An arginine on a loop of the target is the landmark of this site, with hydrophobic, acidic and basic side chains of the starting binder all gathered around it. The target is an XRE family transcriptional regulator from Bacillota, possibly just one domain of it, and the binder is a helical minibinder of 92 residues. All structures and outcomes here are computed predictions, and none has been tested in the laboratory.

Target sequence: MIENRIKILRAERDWRQLDLAEHVGISRQAVISIGKYKYTPSLELVFNIAKAFNVSINEVFVPEEDESK

Starting binder: SKAERERRIRNALLDAVGTGIYSALVLAEENAGNPEARAIKKEIEAVNKELDKLYEKGTIASIKKLKKKLAAVQAKLLKAVGVSPEEFYKNQ

Computed backbone of the complex, before any changes:
Amino acid sequence: MIENRIKILRAERDWRQLDLAEHVGISRQAVISIGKYKYTPSLELVFNIAKAFNVSINEVFVPEEDESK
Amino acid sequence: SKAERERRIRNALLDAVGTGIYSALVLAEENAGNPEARAIKKEIEAVNKELDKLYEKGTIASIKKLKKKLAAVQAKLLKAVGVSPEEFYKNQ
């Protein structure tokens, strides 16, 4: 199970669901579906989300054991 | 500040309405064989269009009013497809 910090990262930037959708080039519904349980975005989408936030992938999608680093 | 708090409240309300619309659309589509669910799906889509109109400049009060309208449409859907409100709202 991989948690994501998308809601937190949006809040830090005062971004609505639509703001992220426009930065990534996906629908607002797609942003919501990623934030819901068990939708796993494609690798391309993962990179695009991280790029939109200007952070690393690991800052967006937290592995179960982030202490491994 | 007061302006920052109001912006965060407004963003949270937009998120709540958007997520509620999404959850209702998913349930309606899962029940697309049910003509009542298909009809209610059109009501949910109308709520989504209202949200689009409010997204940039809608007041907190207008968004709260839309949230109440969404709740009524959601309740109608749950009754039509026989899903408990507890189970539905637990997954939002």

At the start, the binder's first helix pairs Arg7 with target Asp14 and Asp15 with target Arg10, while Thr19 hydrogen bonds to target Gln17. From the second helix, Asn48 and Asp52 reach target Arg28, and Tyr55 lies against the target's Leu18, Arg28 and loop arginine, Arg16. Every replacement is made in the binder, and each round is compared with the parent, the best design up to that point.

Round 1 changes Asp15 to Glu, and computed binding goes down. On the first helix, the aspartate forms a salt bridge with target Arg10 and rests against target Gln17. Glutamate keeps the charge but adds a methylene group, and the variant cannot be placed on the target with confidence. This suggests that side chain length matters here.

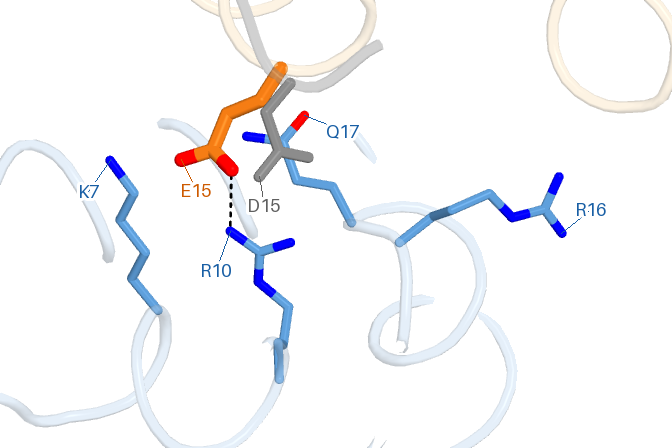
Asp15 to Glu, with the old side chain in gray, the new one in orange, and target Lys7, Arg10, Arg16 and Gln17 in blue. Only one of the repeated predictions is pictured each time, with dashes for its possible hydrogen bonds; only those that persist from model to model count as bonds in the text.

In round 2, Ser23 to Asp is predicted to strengthen binding, and the variant becomes the parent. This serine on the first helix only grazes target Lys36, whereas the aspartate forms a salt bridge with it. The new charge pair apparently outweighs losses elsewhere: Thr19 no longer leans on target Ile32, and Asp52 gives up its salt bridge to target Arg28.

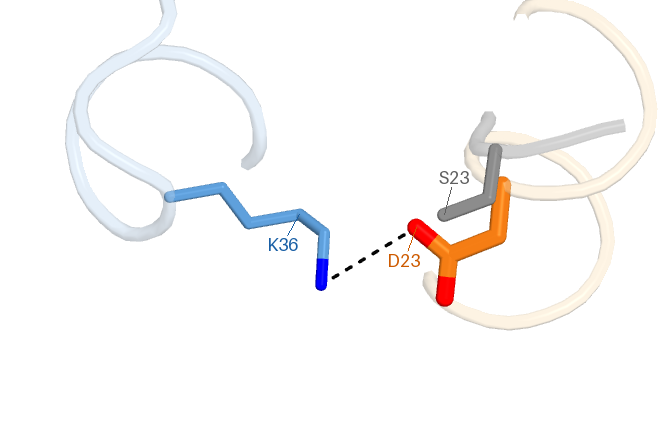
Ser23 to Asp beside target Lys36.

Round 3 takes Asp52 to Trp, which is computed to be strongly unfavorable. A large aromatic ring replaces a small acid on the second helix, and no reliable complex emerges. Asp52 has no stable contact with the target in this parent, so the contacts do not explain the drop.

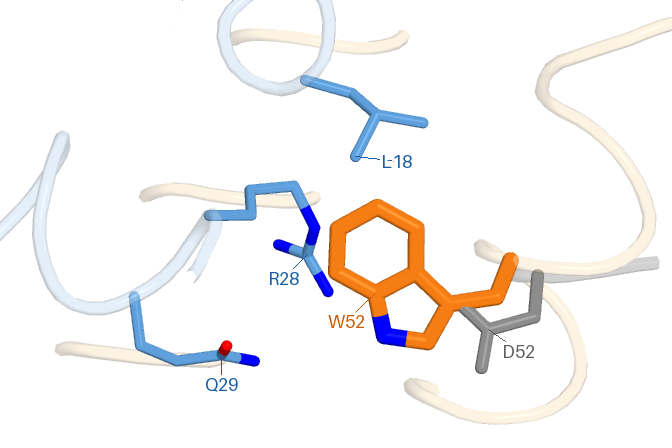
Asp52 to Trp, laid onto the parent's pose, with target Leu18, Arg28 and Gln29.

With Thr19 to Tyr in round 4, predicted affinity is much lower. The threonine hydrogen bonds to target Gln17, and with tyrosine the binder's position becomes uncertain. Both carry a hydroxyl, but tyrosine holds it far from the backbone on a ring that probably does not fit.

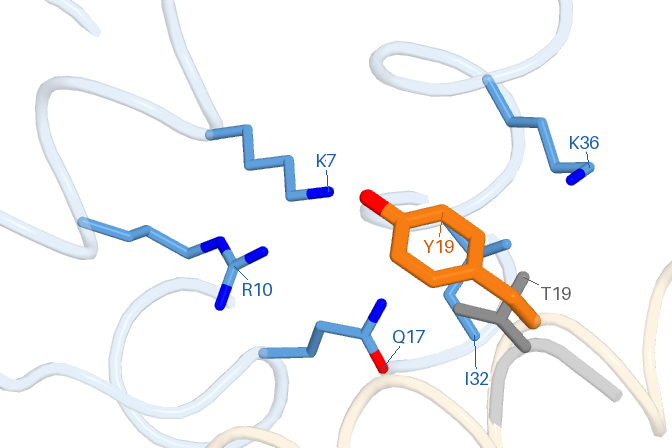
Thr19 to Tyr among target Lys7, Arg10, Gln17, Ile32 and Lys36.

Round 5, Asp15 to Asn, is predicted to weaken binding. The asparagine still rests on target Gln17 and hydrogen bonds to its backbone, but the salt bridge to target Arg10 is gone. Because the amide is nearly the same size as the acid, the missing charge is the likely cause.

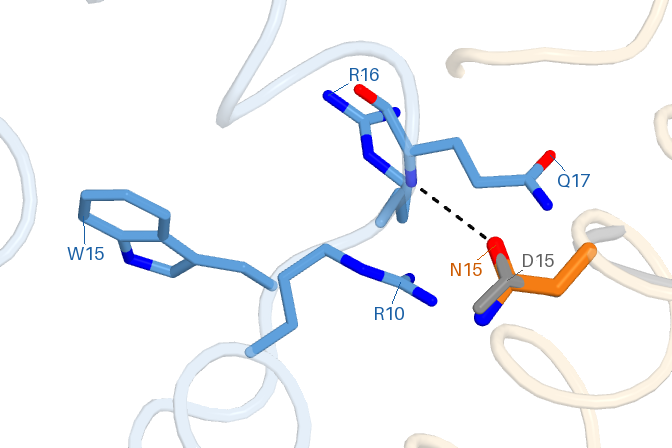
Asp15 to Asn with target Arg10, Trp15, Arg16 and Gln17.

Round 6 combines Arg7 to Leu, Leu14 to Val and Asp23 to Asn, and computed binding goes down sharply. In the parent's first helix, Arg7 pairs with target Asp14, Leu14 lies against target Arg16, and Asp23 pairs with target Lys36. The variant has no dependable placement. Removing those charges is a plausible reason, though no single replacement can be blamed.

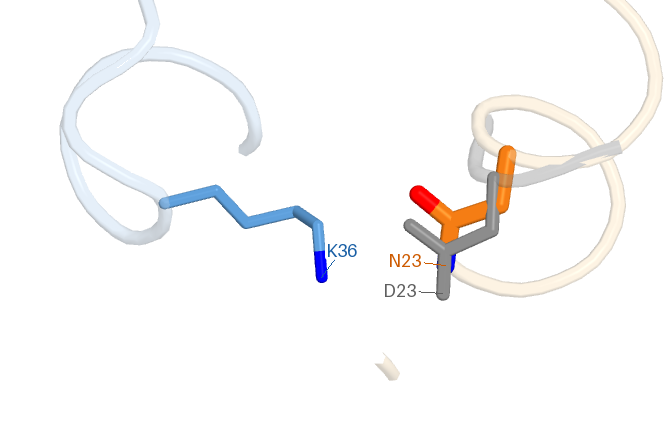
Asp23 to Asn next to target Lys36.

In round 7, Arg10 to Leu, Asp15 to Pro and Asp52 to Tyr are together predicted to be very harmful. Beforehand, binder Arg10 sits near target Arg16, Asp15 pairs with target Arg10, and Asp52 has no lasting partner. Afterward, the arrangement of the complex is unclear. Proline removes the acid and may distort the first helix, but its effect cannot be separated from the others.

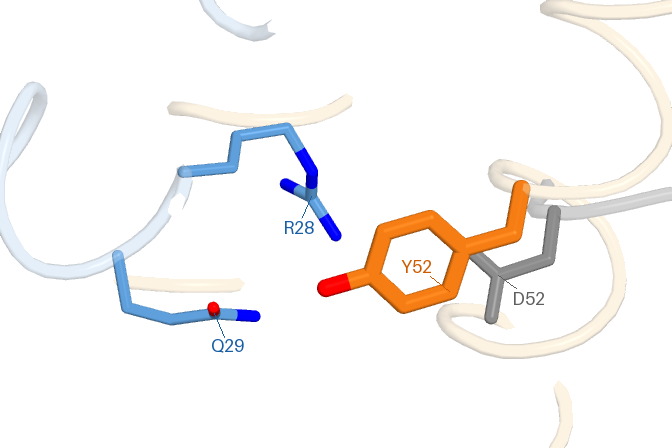
Asp52 to Tyr, laid onto the parent's pose, with target Arg28 and Gln29.

Leu51 to Trp, in round 8, is computed to be highly unfavorable. The leucine, on the second helix, only brushes target Arg28, and the tryptophan variant does not dock convincingly. With so little contact to lose, the trouble may be that the larger ring crowds the interface or the binder's own helices.

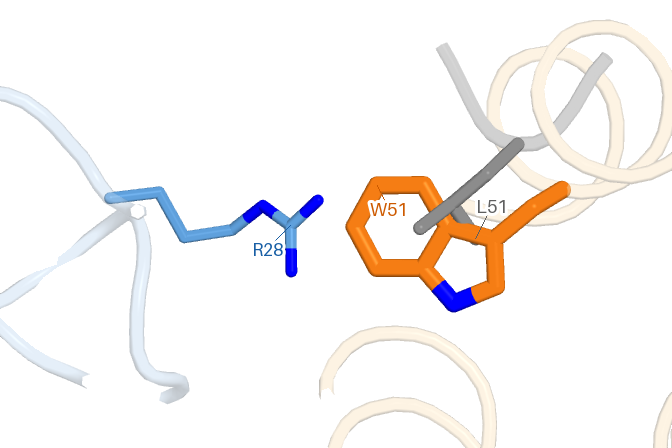
Leu51 to Trp near target Arg28.

Round 9 brings Thr19 to Arg, Tyr55 to Glu and Glu56 to Gly, and predicted affinity is far lower. In the parent, Thr19 bonds to target Gln17, Tyr55 lies across target Arg16, Leu18 and Arg28, and Glu56 reaches from a loop to pair with target Arg16. The variant cannot be positioned reliably. Polar, aromatic and charged contacts are all at stake, and their separate costs are unknown.

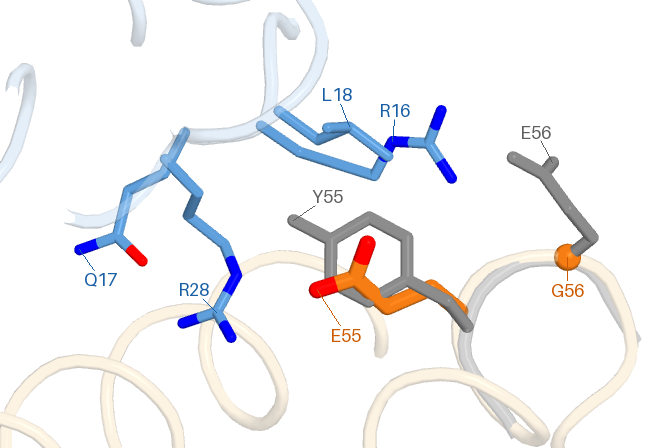
Tyr55 to Glu and Glu56 to Gly, laid onto the parent's pose, with target Arg16, Gln17, Leu18 and Arg28.

Round 10 changes Gly18 to Ala, and computed binding goes up greatly, making this the new parent. The glycine, on the first helix, is in only glancing contact with target Gln17, Arg28 and Ile32, while alanine sits against Arg28. Its methyl group probably fills a small gap, and alanine also suits a helix better than glycine does.

Other contacts shift too. Asp15 now touches target Arg16 and Asp52 regains its salt bridge to target Arg28, while Tyr55 loses its hold on that arginine and its hydrogen bonds to target Arg16 and Leu18.

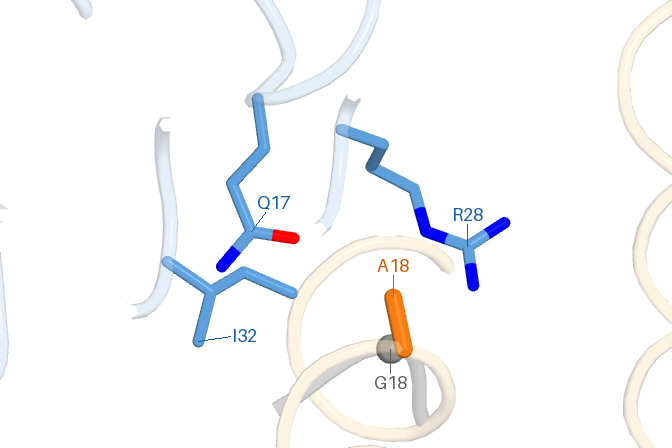
Gly18 to Ala with target Gln17, Arg28 and Ile32.

Round 11 combines Glu4 to Ala, Asn48 to Asp and Asp52 to Trp. Predicted affinity is higher, and all three pass into the parent. Position 4 has no stable target contact either way. Asp48 turns a hydrogen bond with target Arg28 into a salt bridge, and position 52 trades its own bridge to that arginine for hydrophobic contact with target Leu18. On the fourth helix, Asn91 picks up a backbone hydrogen bond to target Lys36.

Tryptophan at 52 fares badly on its own in round 3, so context appears to matter. Asp48 may take over the job of holding the arginine, or Ala18 may steady the interface, but this round isolates neither possibility.

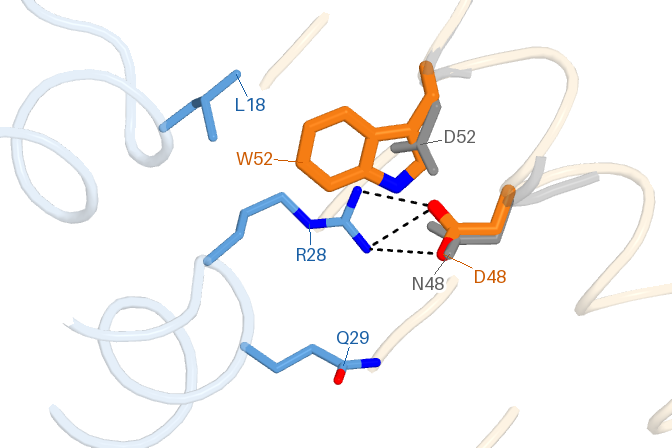
Asn48 to Asp and Asp52 to Trp with target Leu18, Arg28 and Gln29.

In round 12, Thr19 to Phe is predicted to weaken binding severely. Phenylalanine cannot make the threonine's hydrogen bond to target Gln17, and no trustworthy complex results. Taken with the tyrosine of round 4, this suggests there is too little room here for an aromatic ring.

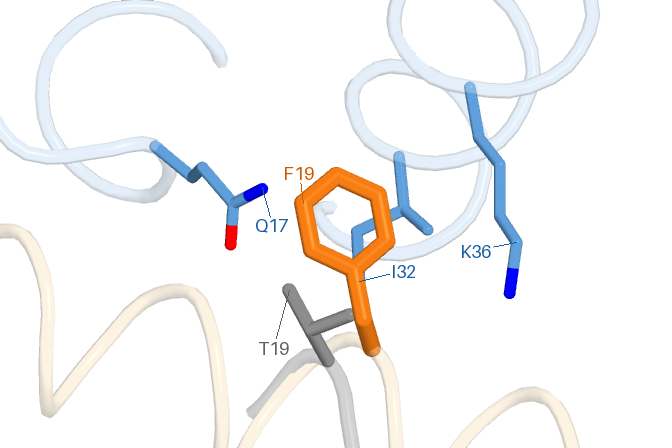
Thr19 to Phe with target Gln17, Ile32 and Lys36.

Round 13 joins Arg8 to Lys, Asp15 to Phe and Asn91 to Ile, a set computed to be very unfavorable. In the parent, Arg8 pairs with target Asp14, Asp15 engages target Arg10, Arg16 and Gln17, and the backbone of Asn91 bonds to target Lys36. Where the variant sits is uncertain. Rounds 1 and 5 make the loss of Asp15 a suspect, though the other replacements may contribute.

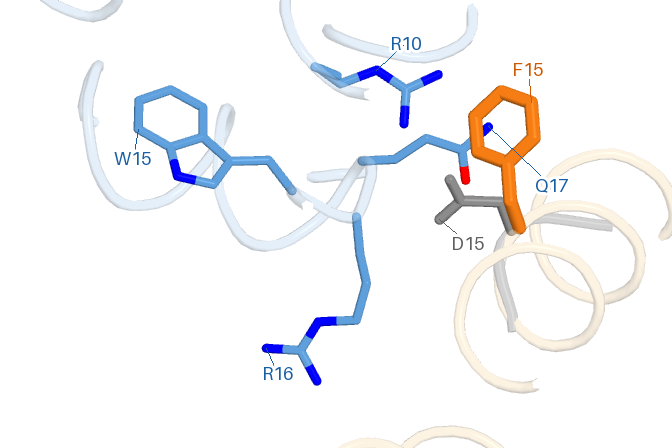
Asp15 to Phe, laid onto the parent's pose, with target Arg10, Trp15, Arg16 and Gln17.

Round 14 takes Ala18 to Gly, and computed binding goes down. Without the methyl group, the position again only skims target Gln17, Arg28 and Ile32, and Asn91 loses its bond to target Lys36. The reversal supports the value of alanine in a second background, and the parent keeps it.

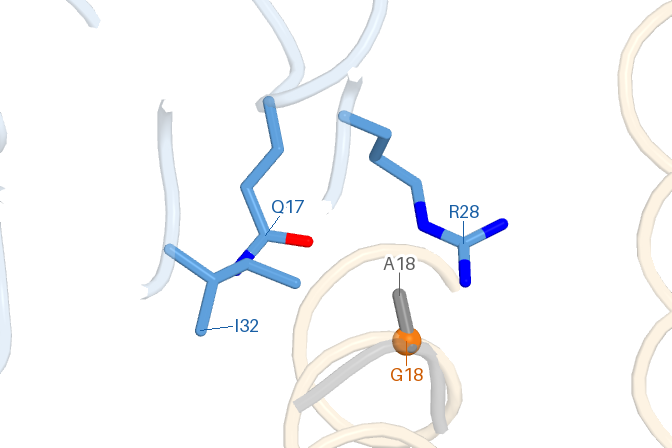
Ala18 to Gly with target Gln17, Arg28 and Ile32.

With Leu14 to Pro, Tyr22 to His and Leu51 to Val in round 15, predicted affinity is much lower. Tyr22 spreads from the first helix over target Gln29, Ile32, Ser33 and Lys36, while Leu14 and Leu51 just reach target Arg16 and Arg28, respectively. The variant finds no clear seat. A smaller, more polar ring and a proline within a helix could both hurt, but neither is tested alone.

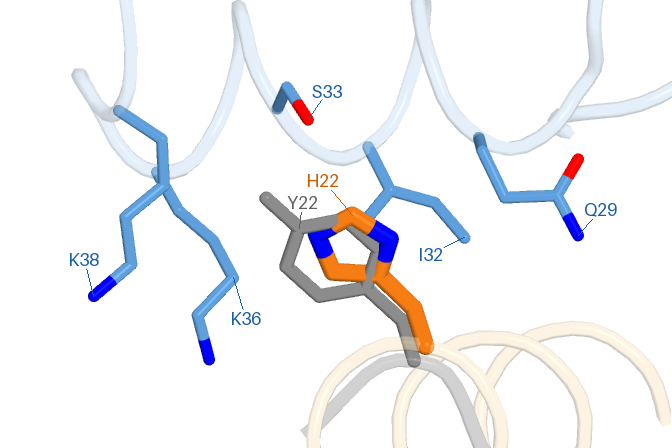
Tyr22 to His with target Gln29, Ile32, Ser33, Lys36 and Lys38.

Tyr55 to Trp, in round 16, is predicted to be very harmful. The tyrosine lies against target Arg16 and Leu18 and makes a backbone hydrogen bond to the arginine. With tryptophan the complex cannot be modelled confidently, which hints that this spot depends on the size and shape of the ring.

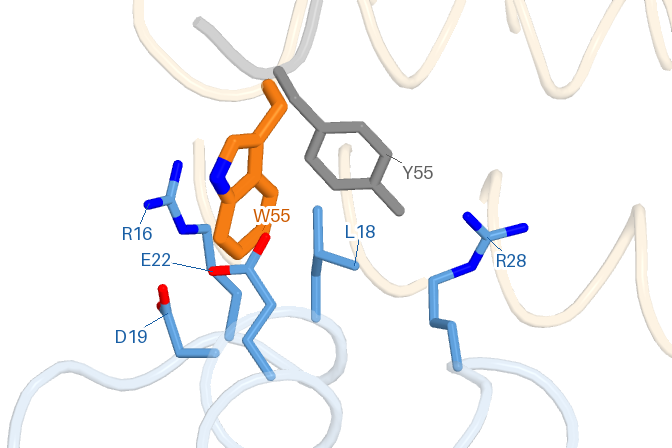
Tyr55 to Trp with target Arg16, Leu18, Asp19, Glu22 and Arg28.

Round 17 changes Asn11 to Glu, and computed binding goes down steeply. Both side chains reach from the first helix to touch target Arg16, but only asparagine hydrogen bonds to the backbone of target Asp14. A carboxylate cannot donate a hydrogen bond as the amide can, and it may also be repelled by that aspartate.

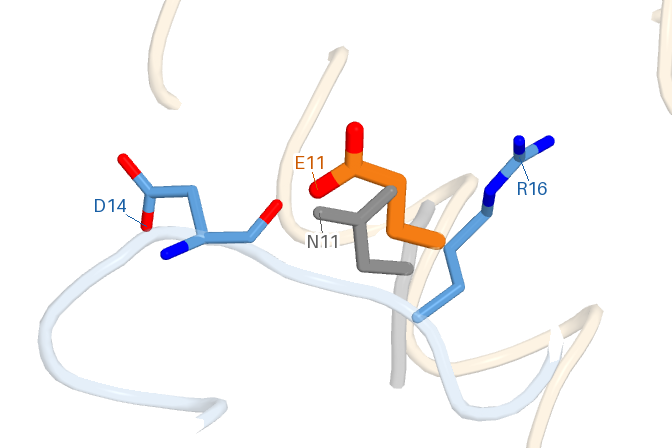
Asn11 to Glu with target Asp14 and Arg16.

In round 18, Arg10 to Trp is computed to be unfavorable. Binder Arg10, on the first helix, lies close to the similarly charged target Arg16, and tryptophan makes no lasting contact in its place. Relieving a repulsion might be expected to help, so the contacts leave this result unexplained.

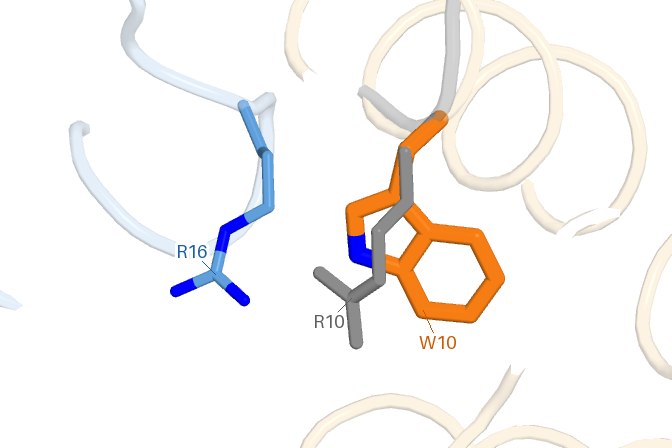
Binder Arg10 to Trp near target Arg16.

The best design overall is the parent from round 11, carrying Glu4 to Ala, Gly18 to Ala, Ser23 to Asp, Asn48 to Asp and Asp52 to Trp. Its predicted affinity is far higher than that of the starting binder, and its interface is modelled with confidence.

Final binder: SKAARERRIRNALLDAVATGIYDALVLAEENAGNPEARAIKKEIEAVDKELWKLYEKGTIASIKKLKKKLAAVQAKLLKAVGVSPEEFYKNQ

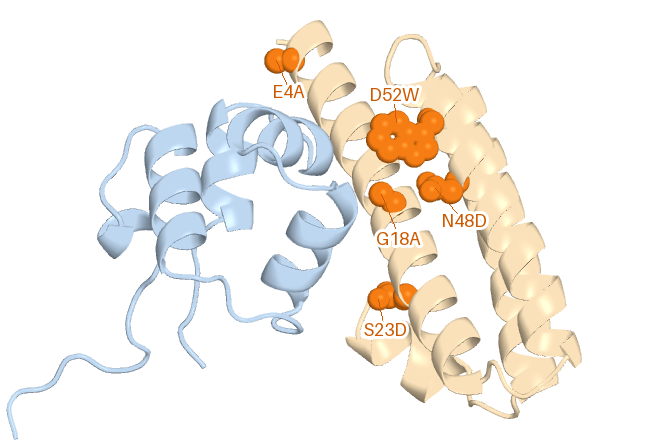
The final complex, with the target in pale blue, the binder in pale orange, and side chains that differ from the start as orange spheres.

Against this target, the predictions favor short acids facing its basic residues: binder Asp15 at target Arg10, Asp23 at target Lys36, and Asp48 at target Arg28. Position 15 appears to need both the charge and the length of aspartate. Around target Asp14, the favored design presents Arg7 and Arg8 for salt bridges and the amide of Asn11 for a bond to the backbone.

In the middle of the first helix, the predictions prefer small side chains, with Ala18 against target Arg28 and Thr19 bonded to target Gln17. Aromatic rings supply broader packing: Tyr22 on the target helix around Ile32, Tyr55 on target Arg16 and Leu18, and Trp52 on that same leucine. Asp48 and Trp52 are supported only together, in a binder that also has Ala4 and Ala18.

The predictions argue against aromatic rings at 19, tryptophan at 10, 51 or 55, glutamate at 11, glycine at 18, and giving up the aspartate at 15. Proline in the first helix also looks best avoided, although it appears only alongside other replacements.